Biochemist: The target is a DUF2383 domain-containing protein, with this sequence: MQEIEILNHIHQNADMARDSLNHILDLSHSADFTQAVQSQIKEYQGACDLSEQMLEARGEKSENARMMPKMMADITSWMRALKDPTDSQLAEMVIEGSTMGITKLTRQIHDYTGDDKEVLSFAKDQVKREQDNIEKMKTFL

The starting nanobody, numbered sequentially along its chain, is: QLQLVESGGGLVQAGGSMRLSCAASRNIANLNVGWHRQAPGKQRELVAKISPGIIYYADSVKGRFTISRDNTKNTVYLQMNSLKVEDTAVYYCAAFDKKTAEQYWGQGTQVTVSS

Computed backbone of the complex, before any changes:
């Protein structure tokens, strides 16, 4: 059951991050920042696909980020309230989201008592990718 | 899979106008579509982009360039007015499919503005 919880969390986080980054993409200004956002969207799409595949292999269905519609609405409202956020402000928002994602997943990894090495390896890879994403976004602050 | 074909480039005198077209092989209504340009010896830069409900222009072209979309023709246009010599570049159409996270590029069309 911990494996399913980890996989669902990865899927929900990736689904929400991809949708949030698609809104951020619409507001992005420079070519370099736009390309960085597009690259991260592709990574989260890959995480969505792989987590769904791993859930299906274990007889489960993925849970979409529908459990977090308020968070998505808050992100969209924040972007609209700023009216024309800079790439630096957008990067800051991405860093905050990535940090929250790392925090939750790292706790799940530390609490894991099972022996599913595939799920554990996947979870650790996602933490590493989020860390790399943060470092990339710092270059636009 | 998406193919993009730019057209409408060529030679124009400074102060003139030109309209670029980007014809897509399928429906583009829900894509993030943009125009980029690359001048000789410079890096490629974003000029304008259009997505549902949102349009962006680079500061260097605001008030002179207009991006638009014709969904019946699957075409995105860049209307360029009050052209300057510094607008000389190869102009590329790009589209990003939010569902697949895939980026597509056209071949580019040369725009040359003579003084």
């Amino acid at each position: 059951m911990q494996e399913i919880e980890i996989l669902n969390h990865i899927h929900q986080n990736a689904d929400m991050a991809r949708d949030s980054l698609n809104h951020i993409l619409d507001l992005s200004h420079s070519a370099d920042f736009t390309q960085a956002v597009q690259s991260q969207i592709k990574e989260y799409q890959g995480a969505c696909d792989l987590s769904e595949q791993m859930l299906e292999a274990r007889g489960e269905k993925s849970e979409n980020a529908r459990m977090m519609p308020k968070m998505m609405a808050d992100i969209t409202s924040w972007m609209r309230a700023l009216k024309d956020p800079t790439d630096s402000q957008l990067a800051e928002m991405v860093i905050e989201g990535s940090t929250m994602g790392i925090t939750k997943l790292t706790r799940q990894i530390h609490d894991y008592t099972g022996d599913d090495k595939e799920v554990l390896s996947f979870a650790k890879d996602q933490v590493k990718r989020e860390q790399d994403n943060i470092e990339k976004m710092k270059t636009f602050l | 899979q998406l193919q993009l074909v730019e057209s409408g480039g060529g030679l124009v005198q400074a102060g003139g106008s030109m309209r670029l077209s980007c014809a897509a092989s399928r429906n583009i209504a829900n894509l993030n579509v943009g125009w980029h340009r690359q001048a000789p010896g410079k890096q490629r830069e974003l000029v304008a982009k259009i997505s549902p409900g949102i349009i962006y222009y680079a500061d260097s072209v605001k008030g002179r360039f207009t991006i638009s979309r014709d969904n019946t023709k699957n075409t995105v246009y860049l209307q360029m007015n009050s052209l300057k010599v510094e607008d000389t570049a190869v102009y590329y159409c790009a589209a990003f499919d939010k569902k697949t996270a895939e980026q597509y590029w056209g071949q580019g069309t040369q725009v040359t503005v003579s003084s």

Structural biologist: All structures and binding effects here are computed estimates, untested by experiment.

Biochemist: Binder Y56, in CDR2, lies against target H29 and hydrogen-bonds to its backbone. How would you characterise the impact of Y56L on the bound state?

Structural biologist: It is predicted to be stabilised, so this candidate becomes the incumbent, the design to build on and beat. Leucine contacts target L27 instead, and binder K49 loses a hydrogen bond to target S28. Pairing two hydrophobic side chains may outweigh the lost polar contacts.

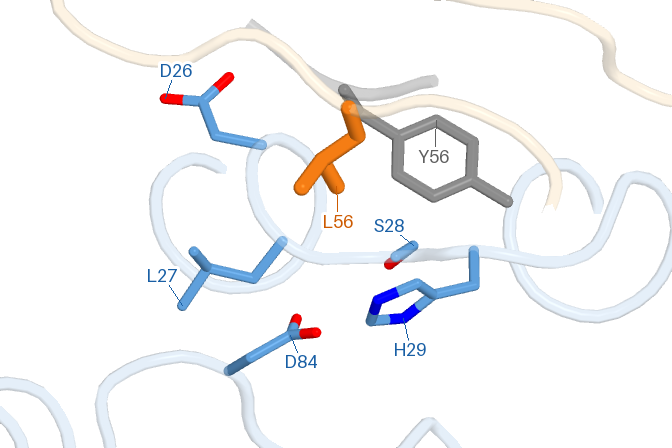
Y56L is shown near target L27 and H29, with the old side chain gray, the new one orange and target residues blue. Only one of the repeated predictions is pictured each time, with dashes for its possible hydrogen bonds; the text follows the consensus of the predictions, so the two can differ.

Biochemist: Binder K49, also in CDR2, touches target D26 and hydrogen-bonds to the backbone of L25 and S28. Would K49Q make the binder better?

Structural biologist: Probably not; it looks far worse, and the model cannot place it reliably. Lysine's charged tip likely suits the backbone carbonyls where the target helix ends, which shorter, neutral glutamine would serve poorly.

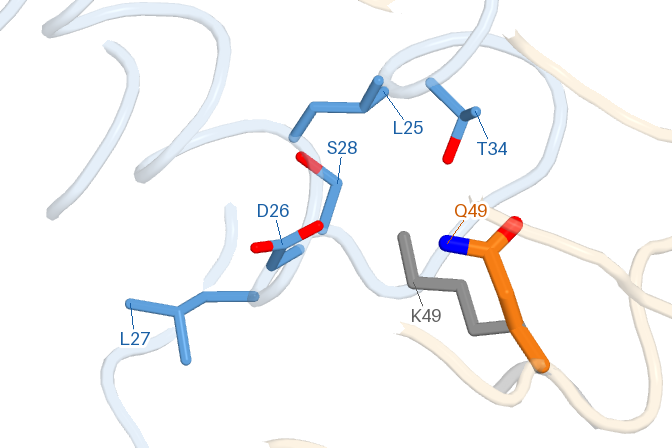
K49Q is overlaid on the incumbent's pose, beside target L25, D26 and S28.

Biochemist: Alongside K49, binder S51 hydrogen-bonds to target D26, while A101 in CDR3 touches target I41 and K42. Summarise the binding consequence of K49L/S51R/A101H.

Structural biologist: Greatly reduced binding is predicted. The nanobody shifts: its R51 takes over the backbone bonds, L49 meets target T34, and H101 reaches target R18, I41 and Q45. Binder N32 and I54 both lose target D26. The rearrangement may be the cost, but no single substitution can be blamed.

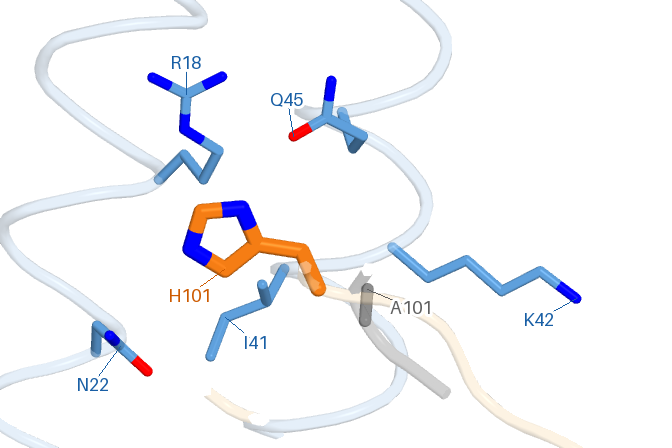
A101H is shown with target R18, I41, K42 and Q45.

Biochemist: Binder K98, in CDR3, rests against target N22 and forms a salt bridge with D26. Does K98L alter recognition of the target?

Structural biologist: Yes, predicted recognition is severely compromised, with no dependable pose. Leucine cannot pair with aspartate, suggesting that the positive charge matters.

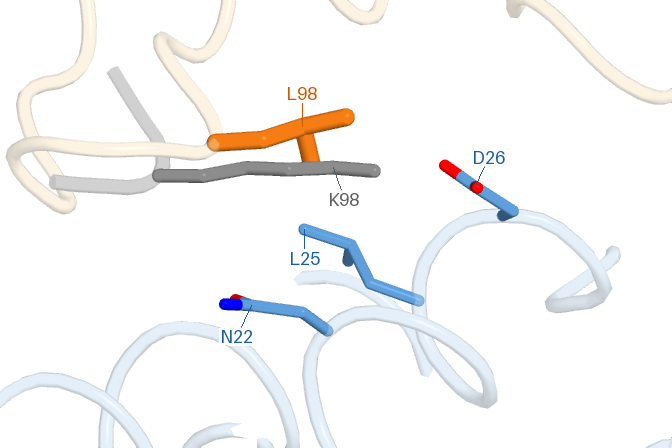
K98L is shown with target N22, L25 and D26.

Biochemist: Binder N32, in CDR1, hydrogen-bonds to target D26, and binder L56 touches target L27. Up, down or flat: how does N32L/L56Q affect binding?

Structural biologist: Up, by prediction, and both substitutions enter the incumbent. L32 settles against target L25, Q56 only grazes the surface, and binder K49 regains bonds to target S28 and the D26 backbone. The new leucine pair plausibly helps, although its effect is not isolated.

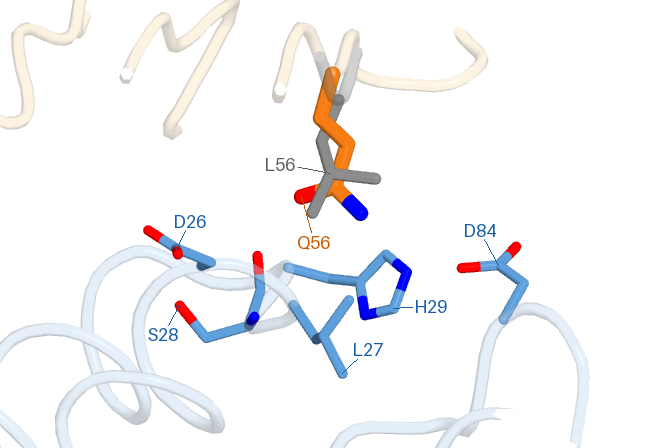
L56Q is shown with target L27, H29 and D84.

Biochemist: Binder S51, in CDR2, still hydrogen-bonds to target D26. What does S51E do to the bound state?

Structural biologist: It is strongly destabilised in the model, which finds no convincing arrangement. Replacing a small hydrogen-bond donor with a carboxylate probably repels D26.

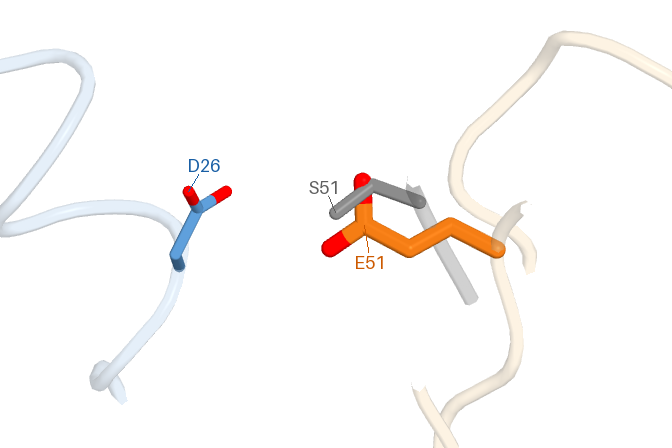
S51E is shown beside target D26.

Biochemist: Binder Q103, in CDR3, hydrogen-bonds to Q38 on a target helix. Would Q103F make the binder better?

Structural biologist: Probably not; the prediction is much worse and the placement uncertain. Phenylalanine cannot supply that hydrogen bond, and its ring may fit poorly.

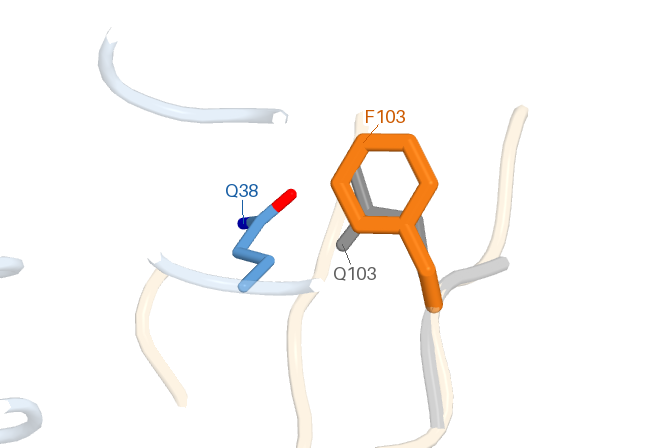
Q103F is shown beside target Q38.

Biochemist: Binder K49 holds the target backbone at L25, D26 and S28, and E102 in CDR3 forms a salt bridge with target K42. Summarise the consequence of K49L/E102Y.

Structural biologist: Sharply reduced binding is expected, and no reliable complex emerges. Both substitutions remove charges. Losing K49 could be enough, given K49Q, so the importance of E102 remains unclear.

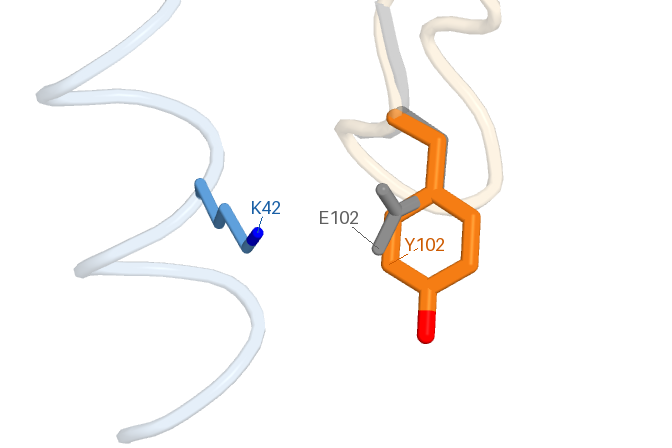
E102Y is overlaid on the incumbent's pose, beside target K42.

Biochemist: Binder Q56 skims the target. In CDR3, F96 touches target L25, Q38 and I41, and A101 touches target I41 and K42. Does Q56L/F96W/A101Y alter recognition?

Structural biologist: Yes, predicted recognition improves, making this the incumbent. L56 lies against target L27 and H29. W96 keeps phenylalanine's contacts and adds a hydrogen bond to target N22, while Y101 spans target R18, I41 and Q45. Binder framework residue K62 also gains a salt bridge with target D84.

The larger aromatics probably cover the helical surface more fully, and tryptophan offers a ring NH that phenylalanine lacks. Still, the gain belongs to the three substitutions together.

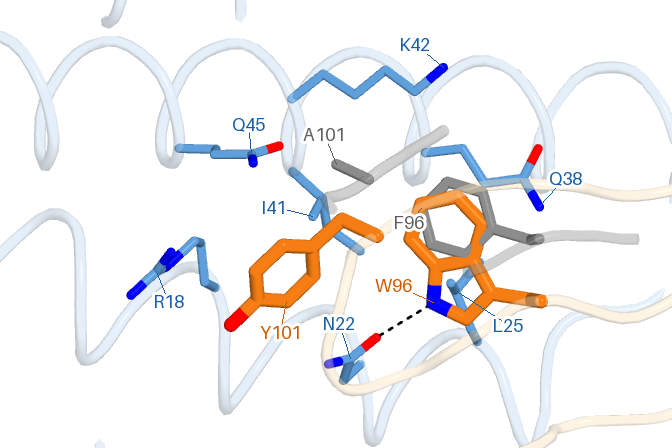
F96W/A101Y is shown with target R18, N22, L25, Q38, I41 and Q45.

Biochemist: Binder I54, in CDR2, contacts target D26 and L27. Up, down or flat for I54V?

Structural biologist: Roughly flat in the prediction, so the incumbent keeps isoleucine. Valine, one carbon smaller, retains D26 but loses L27, a contact that apparently contributes little.

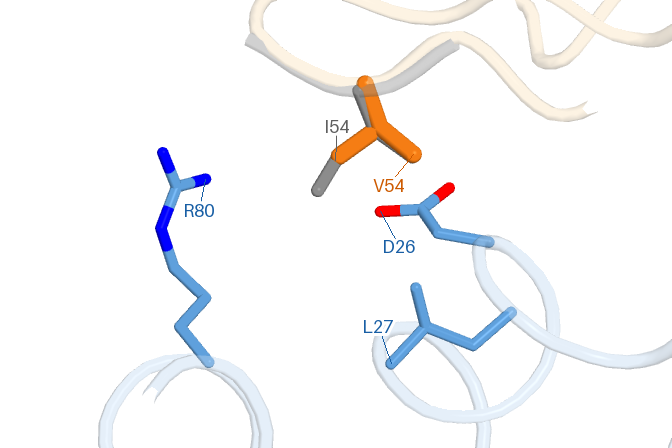
I54V is shown with target D26, L27 and R80.

Biochemist: Binder K49 bonds to target L25 and S28, S51 bonds to target D26, and L56 touches target L27 and H29. How does K49S/S51D/L56I affect the bound state?

Structural biologist: It is predicted to be heavily destabilised, without a trustworthy pose. Serine probably cannot match lysine's reach, and aspartate may repel D26, as suspected for S51E. The effect of L56I cannot be separated.

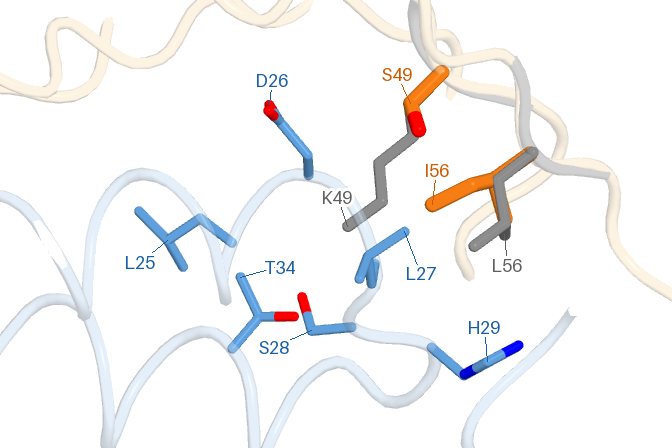
K49S/L56I is overlaid on the incumbent's pose, near target L25 through H29.

Biochemist: Binder K98 engages target N22 and D26, while Y101 covers target R18, I41 and Q45. Would K98Q/Y101E make the binder better?

Structural biologist: Probably not; it looks far worse in the model. Q98 still touches N22 but loses the backbone hydrogen bond to it and the D26 salt bridge. E101 keeps I41 and Q45 but loses R18, despite their opposite charges. Both the missing lysine charge and the missing ring could contribute.

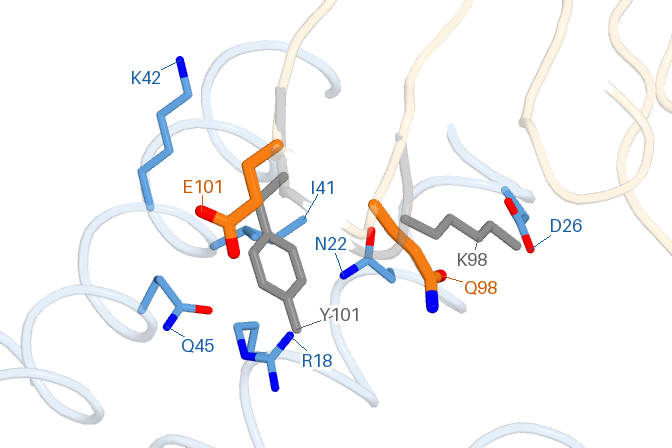
K98Q/Y101E is shown with target R18, N22, D26, I41 and Q45.

Biochemist: Binder I54 touches target D26 and L27, while W96 and Y101 cover the target helices around L25 and I41. Summarise the consequence of I54Y/W96L/Y101V.

Structural biologist: Predicted binding is much reduced. Y54 keeps the same partners, but L96 loses target N22 and I41, and V101 reaches only target Q38 and I41. Binder E102 also loses its salt bridge. Shrinking both aromatics is a plausible cause, though Y54 may share the blame.

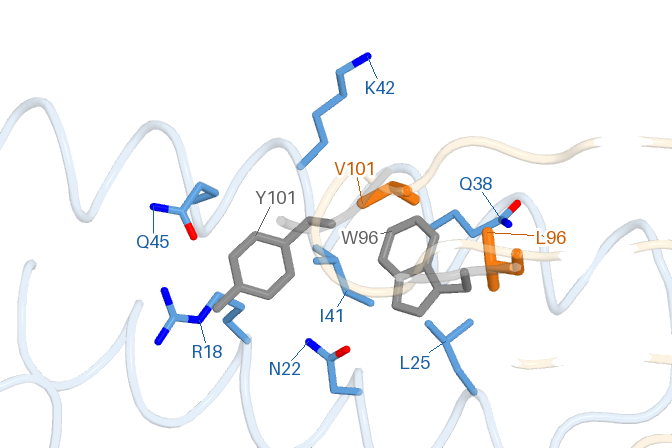
W96L/Y101V is shown with target R18, N22, L25, Q38 and I41.

Biochemist: Binder S51 hydrogen-bonds to target D26, and I54 touches target D26 and L27. Does S51T/I54V alter recognition?

Structural biologist: No, predicted recognition is about the same, and the incumbent stays. V54 contacts D26, while T51 merely brushes it. Serine's hydrogen bond therefore seems dispensable, so the trouble with S51E more likely comes from charge or size.

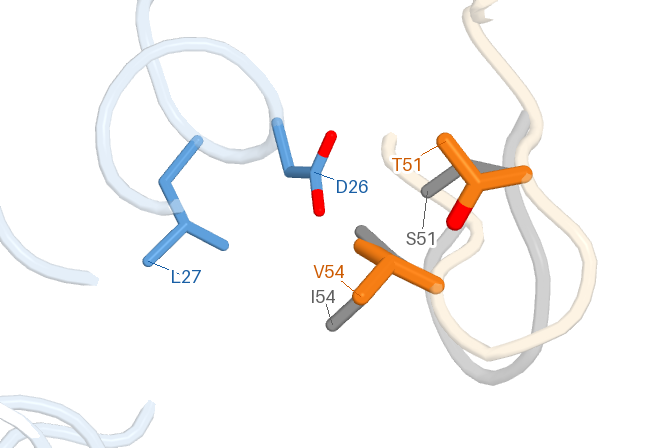
S51T/I54V is shown with target D26 and L27.

Biochemist: Binder L32 rests on target L25 and D26, K98 pairs with target D26, and Y101 meets target R18, I41 and Q45. Up, down or flat for L32G/K98Q/Y101K?

Structural biologist: Far down, by prediction, with no credible placement. Glycine removes a packing side chain, glutamine removes a charge, and lysine may repel target R18. Any of these could matter.

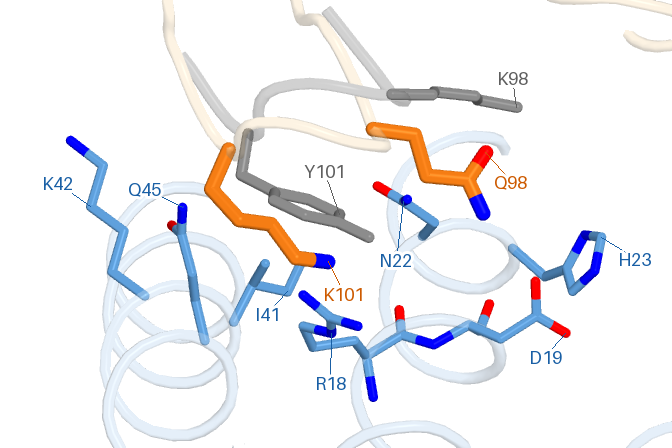
K98Q/Y101K is overlaid on the incumbent's pose, near target R18, N22, I41 and Q45.

Biochemist: Binder W96 and K98 both hydrogen-bond to target N22, and K98 also pairs with target D26. How would you characterise the bound state with W96Y/K98L?

Structural biologist: Greatly destabilised in the model, with contacts too uncertain to read. K98L is already damaging alone in an earlier design, so this says little about tyrosine at position 96.

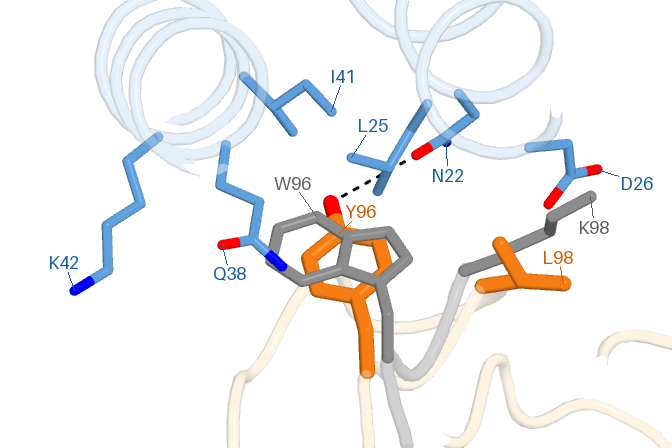
W96Y/K98L is shown with target N22, L25, D26, Q38 and I41.

Biochemist: Binder Q103 still hydrogen-bonds to target Q38. Would Q103E make the binder better?

Structural biologist: Probably not; the prediction looks essentially unchanged, so Q103 stays. Glutamate has a similar shape and keeps the hydrogen bond, which may explain why it is tolerated where phenylalanine is not.

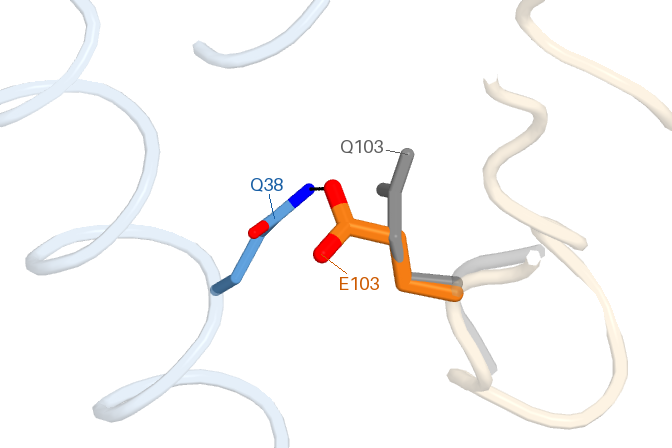
Q103E is shown beside target Q38.

Biochemist: Binder K98 contacts target N22 and D26, and Q103 bonds to target Q38. Summarise the consequence of K98S/Q103E.

Structural biologist: Much weaker binding is predicted, with no well-defined pose. Since Q103E alone is about neutral, K98S is the likely cause, again pointing to the D26 salt bridge.

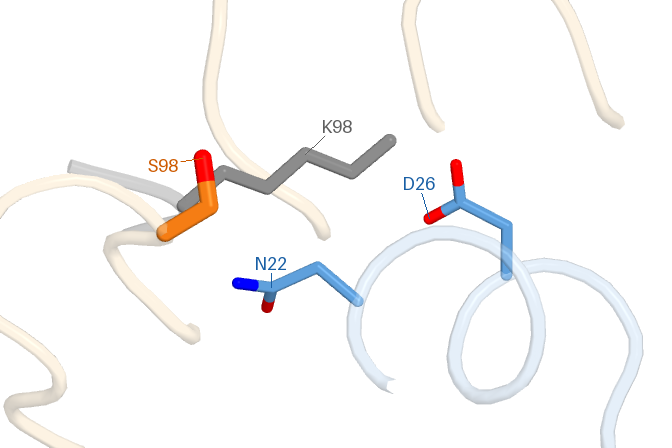
K98S is shown with target N22 and D26.

Biochemist: Which candidate is best overall?

Structural biologist: The incumbent carrying N32L/Y56L/F96W/A101Y, which has a confidently modelled interface and is predicted to bind far better than the start: QLQLVESGGGLVQAGGSMRLSCAASRNIANLLVGWHRQAPGKQRELVAKISPGIILYADSVKGRFTISRDNTKNTVYLQMNSLKVEDTAVYYCAAWDKKTYEQYWGQGTQVTVSS

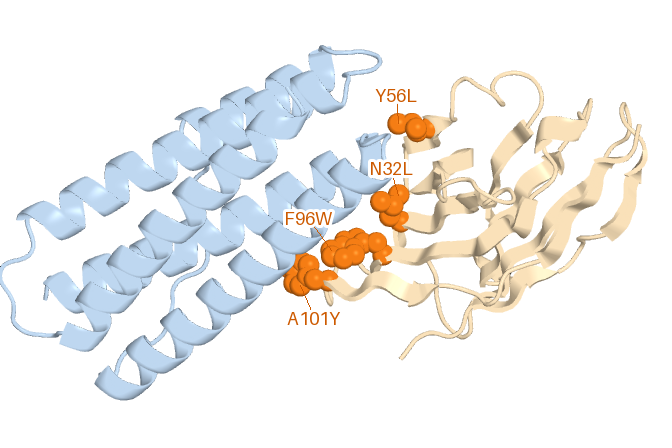
The final complex shows the target in pale blue and the binder in pale orange, with side chains that differ from the start as orange spheres.

Biochemist: What does this target want from a binder?

Structural biologist: The predictions favor two binder lysines: K49 for the target backbone at L25 and S28, and K98 for target D26. Around them, they favor leucines at binder positions 32 and 56 against target L25 and L27, and the large aromatics W96 and Y101 across the helices. The support for L32 and the aromatics comes only from combined substitutions.

Binder position 51 suits a small, neutral serine or threonine, 54 accepts isoleucine or valine, and 103 suits a hydrogen-bonding partner for target Q38. Binder E102 pairs with target K42, though its value is not isolated. The predictions argue against removing either lysine, placing an acid at 51, shrinking the aromatics together or putting phenylalanine at 103.